Side-chain changes in a minibinder against a DUF3805 protein

The target was a DUF3805 domain-containing protein from Bacteroidota, possibly a single domain of it: MEKDNTQRFVSLYGFFAIEYPSHWKQETDESRQYIFSNEAGGSGVARIIVFDNEFLGEDAGVKMLEEVFNQNKEFNPSLLAAGKNRFVHFVKEHDVNSSNFTVYYWATAHSDKVVLITYMIQTSMKGMPMPETEKQQIEAMVASLEFMHDTAKHG

The starting minibinder was: MKNKKLRVRLNPPKGVRAPYQLNKYADLETIKHAFIIDFLLVTEEGDVFWVTVFGTVKEEEKVKLEKAKVKVGDKTIEVDAEVEIEDA

Co-folded model of the target and the binder:
């Protein structure tokens, strides 16, 4: 029987956990941006970033998420249930130096934070086998998101 | 040459708080030297706005920012960004 080909990542201080493909590289930068990419010549880059803000009080996550939705209305964002969470989901294209890129967005609020997950590819690669496989893997990552604070409070 | 990282620093105007200068990193080989970085910025008045910064980085080129000014409701926020290439 083939082994499960995912592995678990737990964020700094244990705020969230997510499952990602076992052969992908994970890096964390100084701003606590969590970067995931397929080292074997993958098609795109996935990123997770946590936004918080002490100015908005205890409902900061919800307020920030409402603005993610409102300020991206022209991209027809949807509310998507995936796993244990509901996400604001939308897709954008960007022209960067004569190339066009597609970025997929999933944003959710928990506590006083917003977690934003993105997947970026060259638009010319949409529909090709590798980026379609990677997108399915990212969708599985999104669905695997769990917030460890809720688990710890019960445990 | 594959161990290069990108650092992006936002320089918002007075009265706009980024939680800190945000440093973003990307594997330049996997994105064809392009970066697209999204931020949620908050003013001291509590307004929240979405900012996207994008451009390219090559060894022989300076970074060119494609979006530096954002309007949120009745407010316009100018966002300057600096990009550095670092060894990882």
């Amino acid at each position: 029987m083939e082994k499960d080909n995912t592995q678990r990542f737990v964020s700094l201080y244990g705020f969230f956990a997510i499952e990602y493909p076992s052969h992908w590289k994970q890096e964390t930068d100084e701003s606590r941006q969590y970067i995931f990419s397929n080292e074997a010549g993958g098609s795109g880059v996935a990123r997770i970033i946590v936004f918080d803000n002490e100015f908005l009080g205890e409902d900061a996550g919800v307020k920030m998420l409402e603005e993610v939705f409102n300020q991206n209305k022209e991209f027809n964002p949807s509310l998507l249930a995936a796993g244990k969470n509901r996400f604001v989901h939308f897709v954008k294209e960007h022209d960067v130096n004569s190339s066009n890129f597609t970025v997929y967005y999933w944003a959710t609020a928990h506590s006083d934070k917003v977690v934003l997950i993105t997947y970026m590819i060259q638009t010319s690669m949409k529909g090709m086998p590798m980026p379609e496989t990677e997108k399915q893997q990212i969708e599985a990552m999104v669905a695997s998101l769990e917030f460890m604070h809720d688990t710890a409070k019960h445990g | 040459m594959k161990n290069k990282k990108l650092r992006v620093r936002l320089n918002p105007p007075k009265g706009v708080r980024a939680p800190y200068q945000l440093n973003k990193y990307a594997d330049l080989e996997t994105i064809k030297h392009a970066f697209i970085i999204d931020f949620l910025l908050v003013t001291e008045e509590g307004d929240v706005f979405w900012v996207t910064v994008f451009g390219t980085v090559k060894e022989e080129e300076k970074v060119k920012l494609e979006k530096a000014k954002v309007k949120v409701g009745d407010k316009t926020i100018e966002v300057d960004a600096e990009v550095e290439i670092e060894d990882a």

Every structure and binding outcome here was computed, and none was measured.

Design 1. The binder received Glu29Lys/Phe49Leu/Lys58His. Its Glu29 had no stable contact, while Phe49 and Lys58 grazed target Gln71 and Asn97, respectively. As modelled, the mutations appeared to enhance binding, and this design became the current lead. Lys29 formed a salt bridge with target Glu27, packed against Ile35 and Val45, and made a backbone hydrogen bond with Arg47. The other two new residues touched little. A positive charge plausibly suited this acidic spot, although its effect was not isolated.

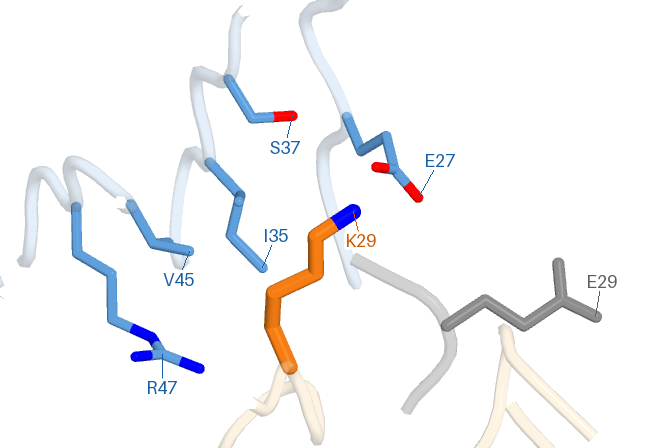
Glu29Lys near target Glu27, Ile35, Val45 and Arg47, with the old binder laid onto the new pose, the old side chain gray, the new one orange and target residues blue. Dashes in these pictures mark polar contacts in a single prediction; a bond that most other predictions lack is treated as absent in the text.

Design 2. Ala34Ile/Phe39Lys/Glu44Arg came next. Ala34 had rested against target Val96 and Phe101, Phe39 had brushed Gln33 and Phe51, and Glu44 had lain on Phe55. Taken together, the mutations appeared to disfavor predicted binding strongly, and they were dropped. The binder could not be placed reliably, so no new contacts were available to explain the loss.

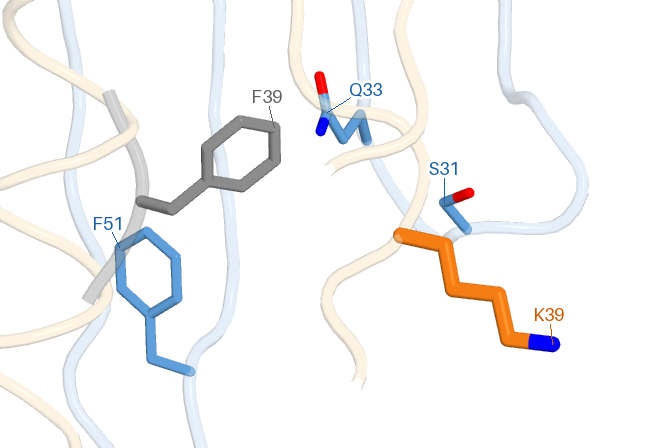
Phe39Lys near target Ser31, Gln33 and Phe51, with the variant laid onto the earlier pose.

Design 3. Gly55Ile/Thr56Lys altered neighbors in the binder's fourth strand, where Gly55 had skimmed target Val96 and Thr56 had packed against Asn97. The modelled interface was plausibly much less stable, and the current lead stayed. Lys56 met target Val96, Ile55 found no lasting partner, and the binder shifted, losing the salt bridge from its Lys29. Either the added bulk or a charge beside nonpolar Val96 may have displaced it.

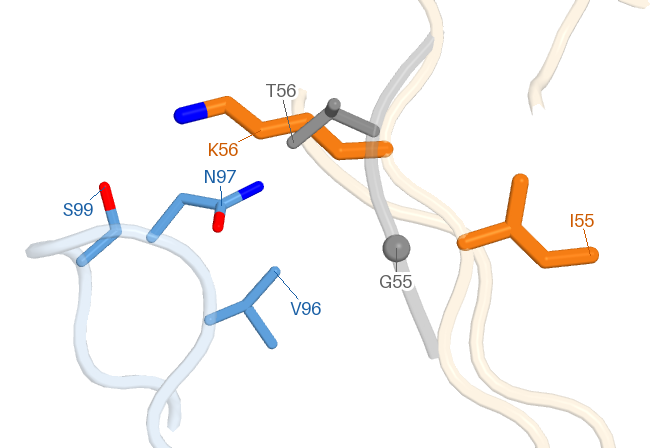
Gly55Ile/Thr56Lys near target Val96, Asn97 and Ser99.

Design 4. Glu44Asp shortened a binder loop residue that had leaned on target Phe55. For this variant, the predicted strength of binding persisted at about the same level, and the mutation was not kept. Asp44 scarcely reached the ring, and binder Val42 lost touch with it, while binder Gln21 gained a hydrogen bond to the backbone of target Val50. Either these changes offset each other or the glutamate's contact mattered little.

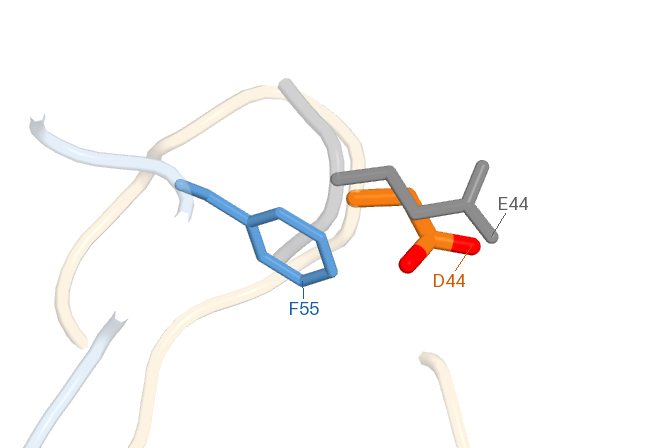
Glu44Asp beside target Phe55.

Design 5. Tyr25Leu/Ala34Tyr/Phe35Asn was tried. Tyr25 had made backbone hydrogen bonds with target Ser31 and Gln33, Ala34 had sat against Val96 and Phe101, and Phe35 had just reached Met120. The computed verdict was that binding worsened greatly, so the set was discarded. No dependable complex emerged. Ala34 had again been enlarged, which hinted at limited room, but the other mutations could equally have been responsible.

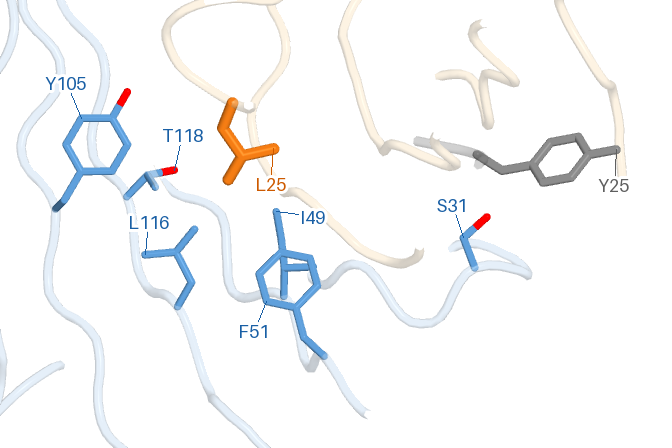
Tyr25Leu near target Ser31, Ile49, Phe51 and Tyr105, with the variant laid onto the earlier pose.

Design 6. The mutations were Trp50Val/Phe54Ile/Glu66Ile. Trp50 had packed against target Val68, Phe90, Tyr105 and Leu116, with a backbone hydrogen bond to Gln71. Phe54 and Glu66 had both touched target Val96. Versus the current lead, this design was predicted to bind far worse and was set aside. Val50 retained only target Val68 and the hydrogen bond, Ile54 touched His94 and Val96, and Ile66 had no regular partner. Valine was probably too small to cover this hydrophobic patch, though the blame could not be divided.

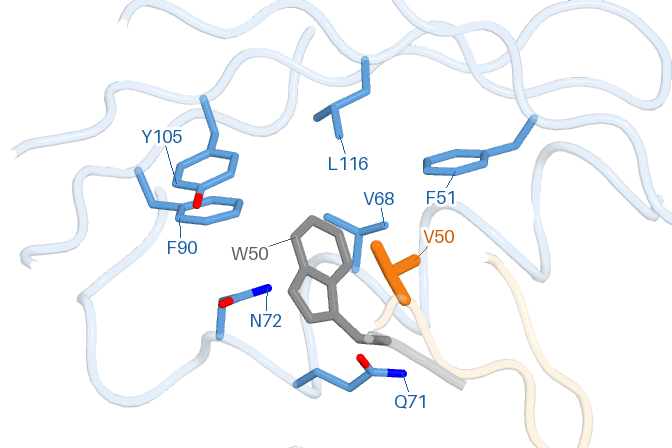
Trp50Val near target Val68, Gln71, Phe90, Tyr105 and Leu116.

Design 7. Phe54Arg replaced a binder ring that had packed against target Val96. In the model, it appeared to leave binding essentially unaffected, and the current lead kept its phenylalanine. Arg54 still lay against target Val96 and added a hydrogen bond to His94. Arginine's long aliphatic stem probably stood in for the ring, so aromaticity was dispensable in this pose.

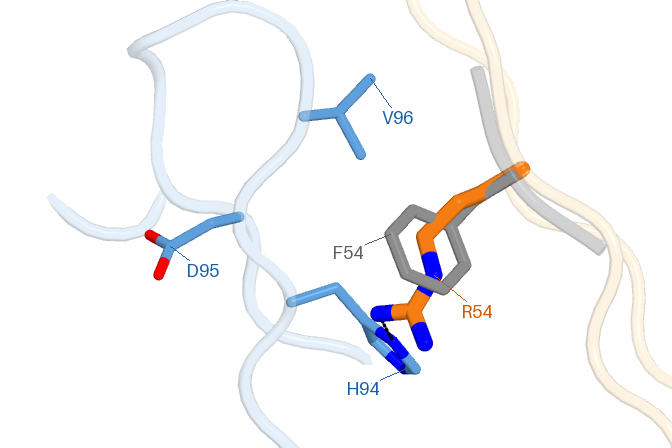
Phe54Arg near target His94, Asp95 and Val96.

Design 8. Asp27Asn/Thr56Ile followed. Binder Asp27 had packed against target Asp29 and Ile35 and made backbone hydrogen bonds with Asp29 and Arg47, with its charge close to Glu27 and Asp29. Thr56 had touched target Asn97. As a pair, the mutations appeared to favor predicted binding, and the design became the current lead. Asn27 only grazed target Asp29, while Ile56 packed against Val96 and Phe101. The binder shifted, bringing its Arg17 and Ala18 onto target Phe55 and its Ala34 onto Met120. Relief of charge repulsion and better nonpolar packing were both plausible causes.

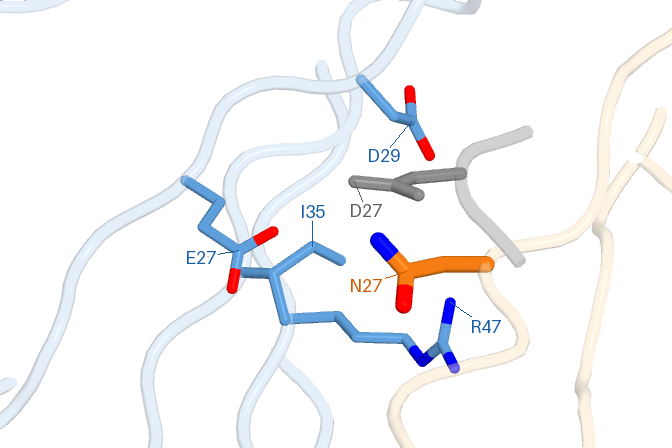
Asp27Asn near target Glu27, Asp29, Ile35 and Arg47.

Design 9. Tyr20Phe/Gln21Tyr changed binder loop residues that had lightly touched target Glu54 and Asn53, respectively. The predicted interface was plausibly less stable, and neither mutation was kept. Both rings lacked steady partners, and the binder moved, giving up the contacts its Arg17, Ala18 and Ala34 had just gained. The original polar groups may have helped position the loop, although their faint contacts explained little.

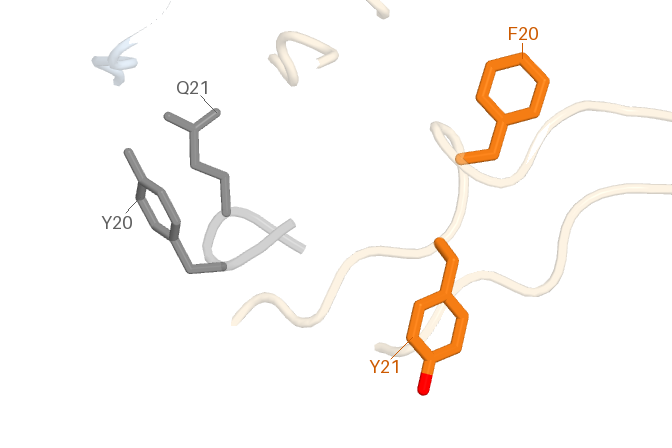
Tyr20Phe/Gln21Tyr, with the old binder laid onto the new pose and no target residue close enough to draw.

Design 10. Tyr25Trp/Gly55Gln/Val70Phe enlarged three binder residues. Tyr25 had made a backbone hydrogen bond with target Ser31, Gly55 had no consistent contact, and Val70 had brushed Gln71. The predicted strength of binding shrank sharply, leaving the current lead in place. Trp25 packed against target Glu30 and paired backbones with Glu30 and Ser31, while Gln55 and Phe70 found no partner. The binder shifted, its Ala18 leaving target Phe55 and its Ala34 leaving Met120, so local gains may have cost the wider fit.

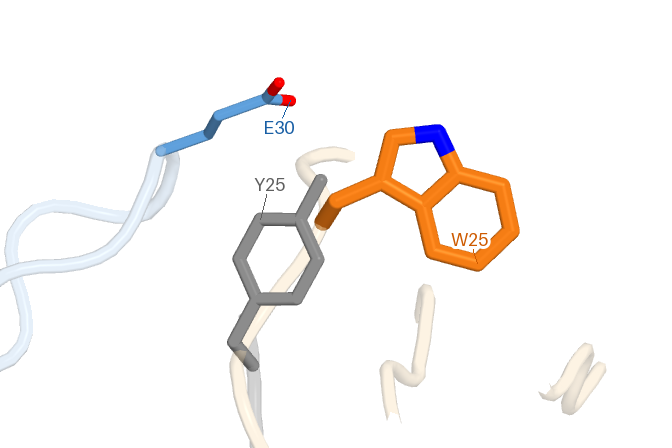
Tyr25Trp beside target Glu30, with the old binder laid onto the new pose.

Design 11. Trp50Tyr exchanged one aromatic residue for another. Binder Trp50 had packed against target Val68, Gln71, Phe90, Tyr105 and Leu116. The computed verdict was improved binding, and this design became the current lead. Tyr50 packed against the target helix at Glu67, Val68 and Gln71 and made a backbone hydrogen bond with Glu67. Binder Lys64 also gained a hydrogen bond to target Asn97. Despite touching fewer residues, the smaller, more polar ring probably fitted the helix better, while offering a broad face that valine had lacked.

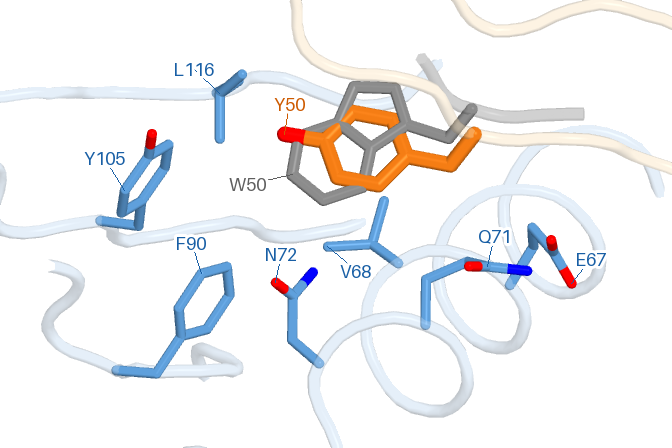
Trp50Tyr near target Glu67, Val68, Gln71, Phe90, Tyr105 and Leu116.

Design 12. Ala26Ile/Lys32Asn altered two binder loop residues, neither in sustained contact with the target. Against the current lead, the design was predicted to bind far worse and was dropped. Its placement on the target was too uncertain to read. The contacts offered no explanation, though a change in loop shape was possible.

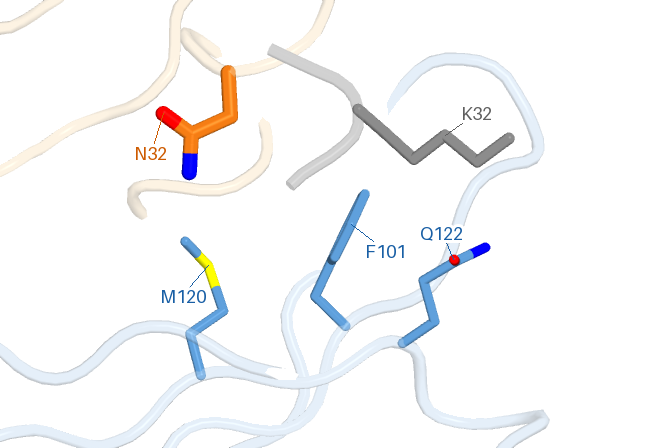
Lys32Asn near target Phe101, Met120 and Gln122, with the variant laid onto the earlier pose.

Design 13. The binder received Ala18Met/Lys32Trp/Lys71Ser. Ala18 had rested on target Phe55, Lys32 had no stable partner, and Lys71 had made a backbone hydrogen bond with target Gln71. As modelled, the mutations appeared to impair binding, and they were not retained. Trp32 packed against target Ser43, Gly44, Phe101 and Gln122, and Ser71 preserved the backbone bond. However, binder Met18 and Val42 were both off target Phe55, and the hydrogen bonds from binder Tyr50 and Lys64 disappeared. Those losses apparently outweighed the new packing.

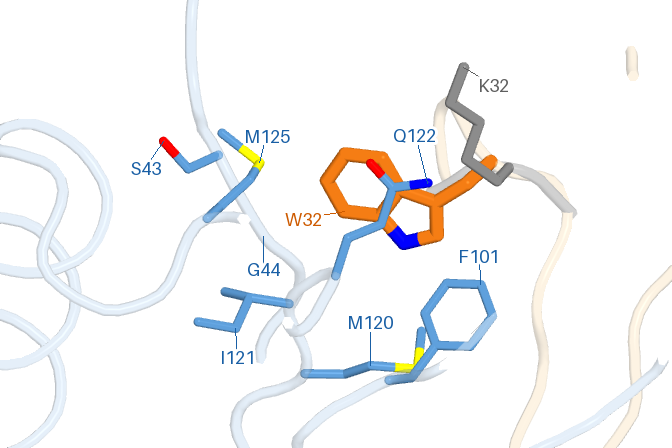
Lys32Trp near target Ser43, Gly44, Phe101 and Gln122.

Design 14. Lys24Glu/Leu65Phe replaced binder residues that had only skimmed target Phe51 and Val96, respectively. Taken together, they appeared to disfavor predicted binding heavily, and the current lead stood. Glu24 grazed target Ser31, Phe65 made no lasting contact, and binder Arg17, Ala18 and Val42 all left target Phe55. An added negative charge near target Asp29 and Glu30 may have been unfavorable, though the contacts did not show this directly.

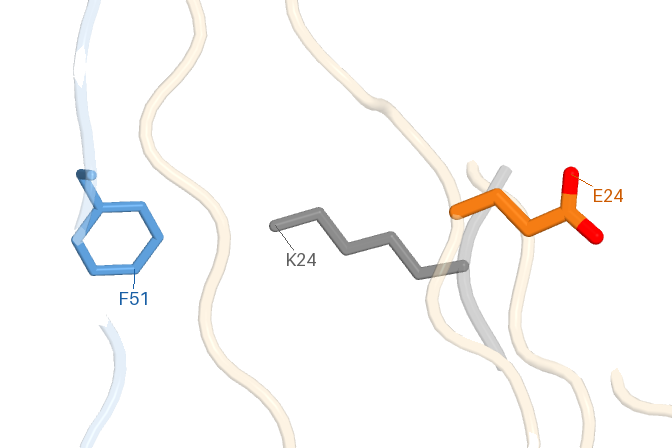
Lys24Glu near target Phe51.

Design 15. In Ala34Glu/Leu41Met, the original Ala34 had packed against target Phe101 and Met120, and Leu41 had brushed Asn53. The modelled interface was plausibly far less stable, so both mutations were discarded. Glu34 lay against target Val96 and Phe101, and Met41 had no steady partner. Binder Arg17 and Ala18 left target Phe55, and binder Gln21 lost its hydrogen bond to Asn53. A carboxylate probably suited this nonpolar patch poorly, and size may also have mattered, as with isoleucine and tyrosine.

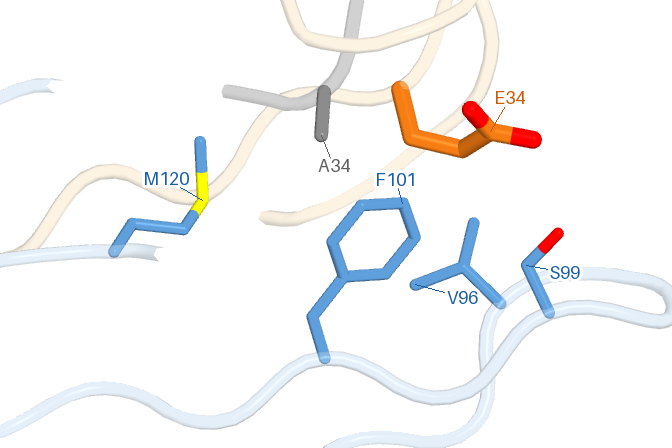
Ala34Glu near target Val96, Ser99, Phe101 and Met120.

Design 16. Val42Met/Phe54Asn/His58Lys was tried. Val42 had packed against target Asn53, Phe55 and Leu56, Phe54 now lay against His94, Val96, Phe101 and Met120, and His58 had hydrogen-bonded to Asn97. The predicted strength of binding shrank greatly, and the set was dropped. Met42 lost target Phe55, Asn54 kept only Val96, and Lys58 lost the hydrogen bond. Short, polar asparagine probably could not supply the nonpolar surface of phenylalanine or arginine, but all three positions had given up contacts.

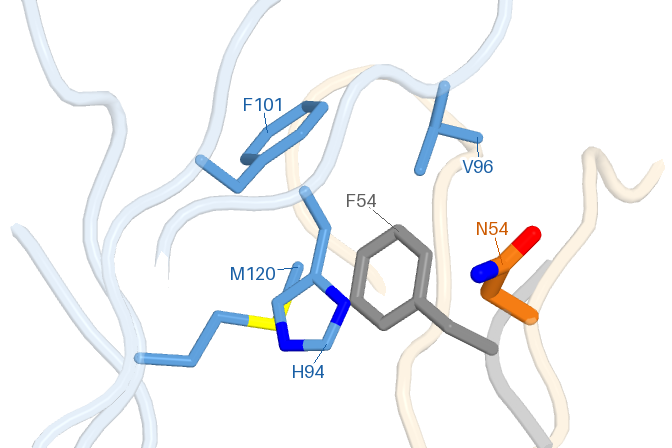
Phe54Asn near target His94, Val96, Phe101 and Met120.

The best design overall was design 11, carrying Asp27Asn/Glu29Lys/Phe49Leu/Trp50Tyr/Thr56Ile/Lys58His. It was predicted to bind far better than the starting binder, with a confidently modelled interface.

Its sequence was: MKNKKLRVRLNPPKGVRAPYQLNKYANLKTIKHAFIIDFLLVTEEGDVLYVTVFGIVHEEEKVKLEKAKVKVGDKTIEVDAEVEIEDA

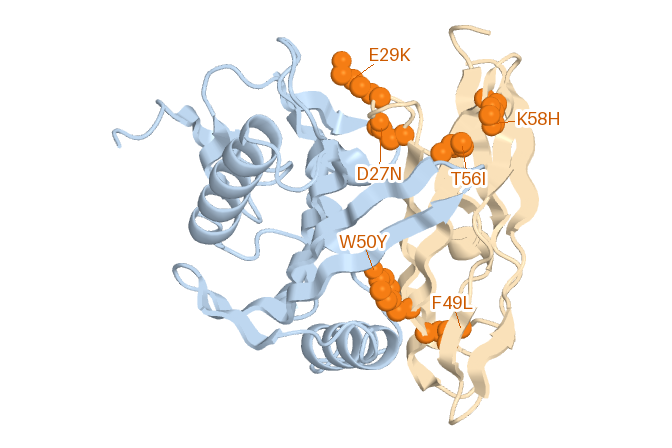
The final complex, with the target pale blue, the binder pale orange and side chains that differ from the start as orange spheres.

The predictions favored a binder that covered the target's nonpolar surfaces with side chains of well-matched size. At target Val96, Phe101 and Met120, this meant a small residue at binder position 34, a long or aromatic one at 54, and hydrophobic isoleucine at 56. Along the target helix from Lys63 to Gln71, binder Leu40 and Val48 supplied aliphatic packing, and tyrosine was preferred to tryptophan at 50, the only gain traced to a single mutation. Binder Arg17, Ala18 and Val42 held target Phe55, contacts that weaker designs repeatedly lost.

At the edges, the models favored neutral Asn27 and positive Lys29 in the binder near the target's acidic Glu27 and Asp29. Polar binder side chains provided hydrogen bonds, from Gln21 to target Asn53, from His58 and Lys64 to Asn97, and from Glu66 to His94.

The predictions argued against enlarging binder Ala34 or Gly55, replacing Tyr25, cutting position 50 down to valine, or placing negative charge near the target's acidic residues. These cautions remained tentative, because each came from mutations made in combination.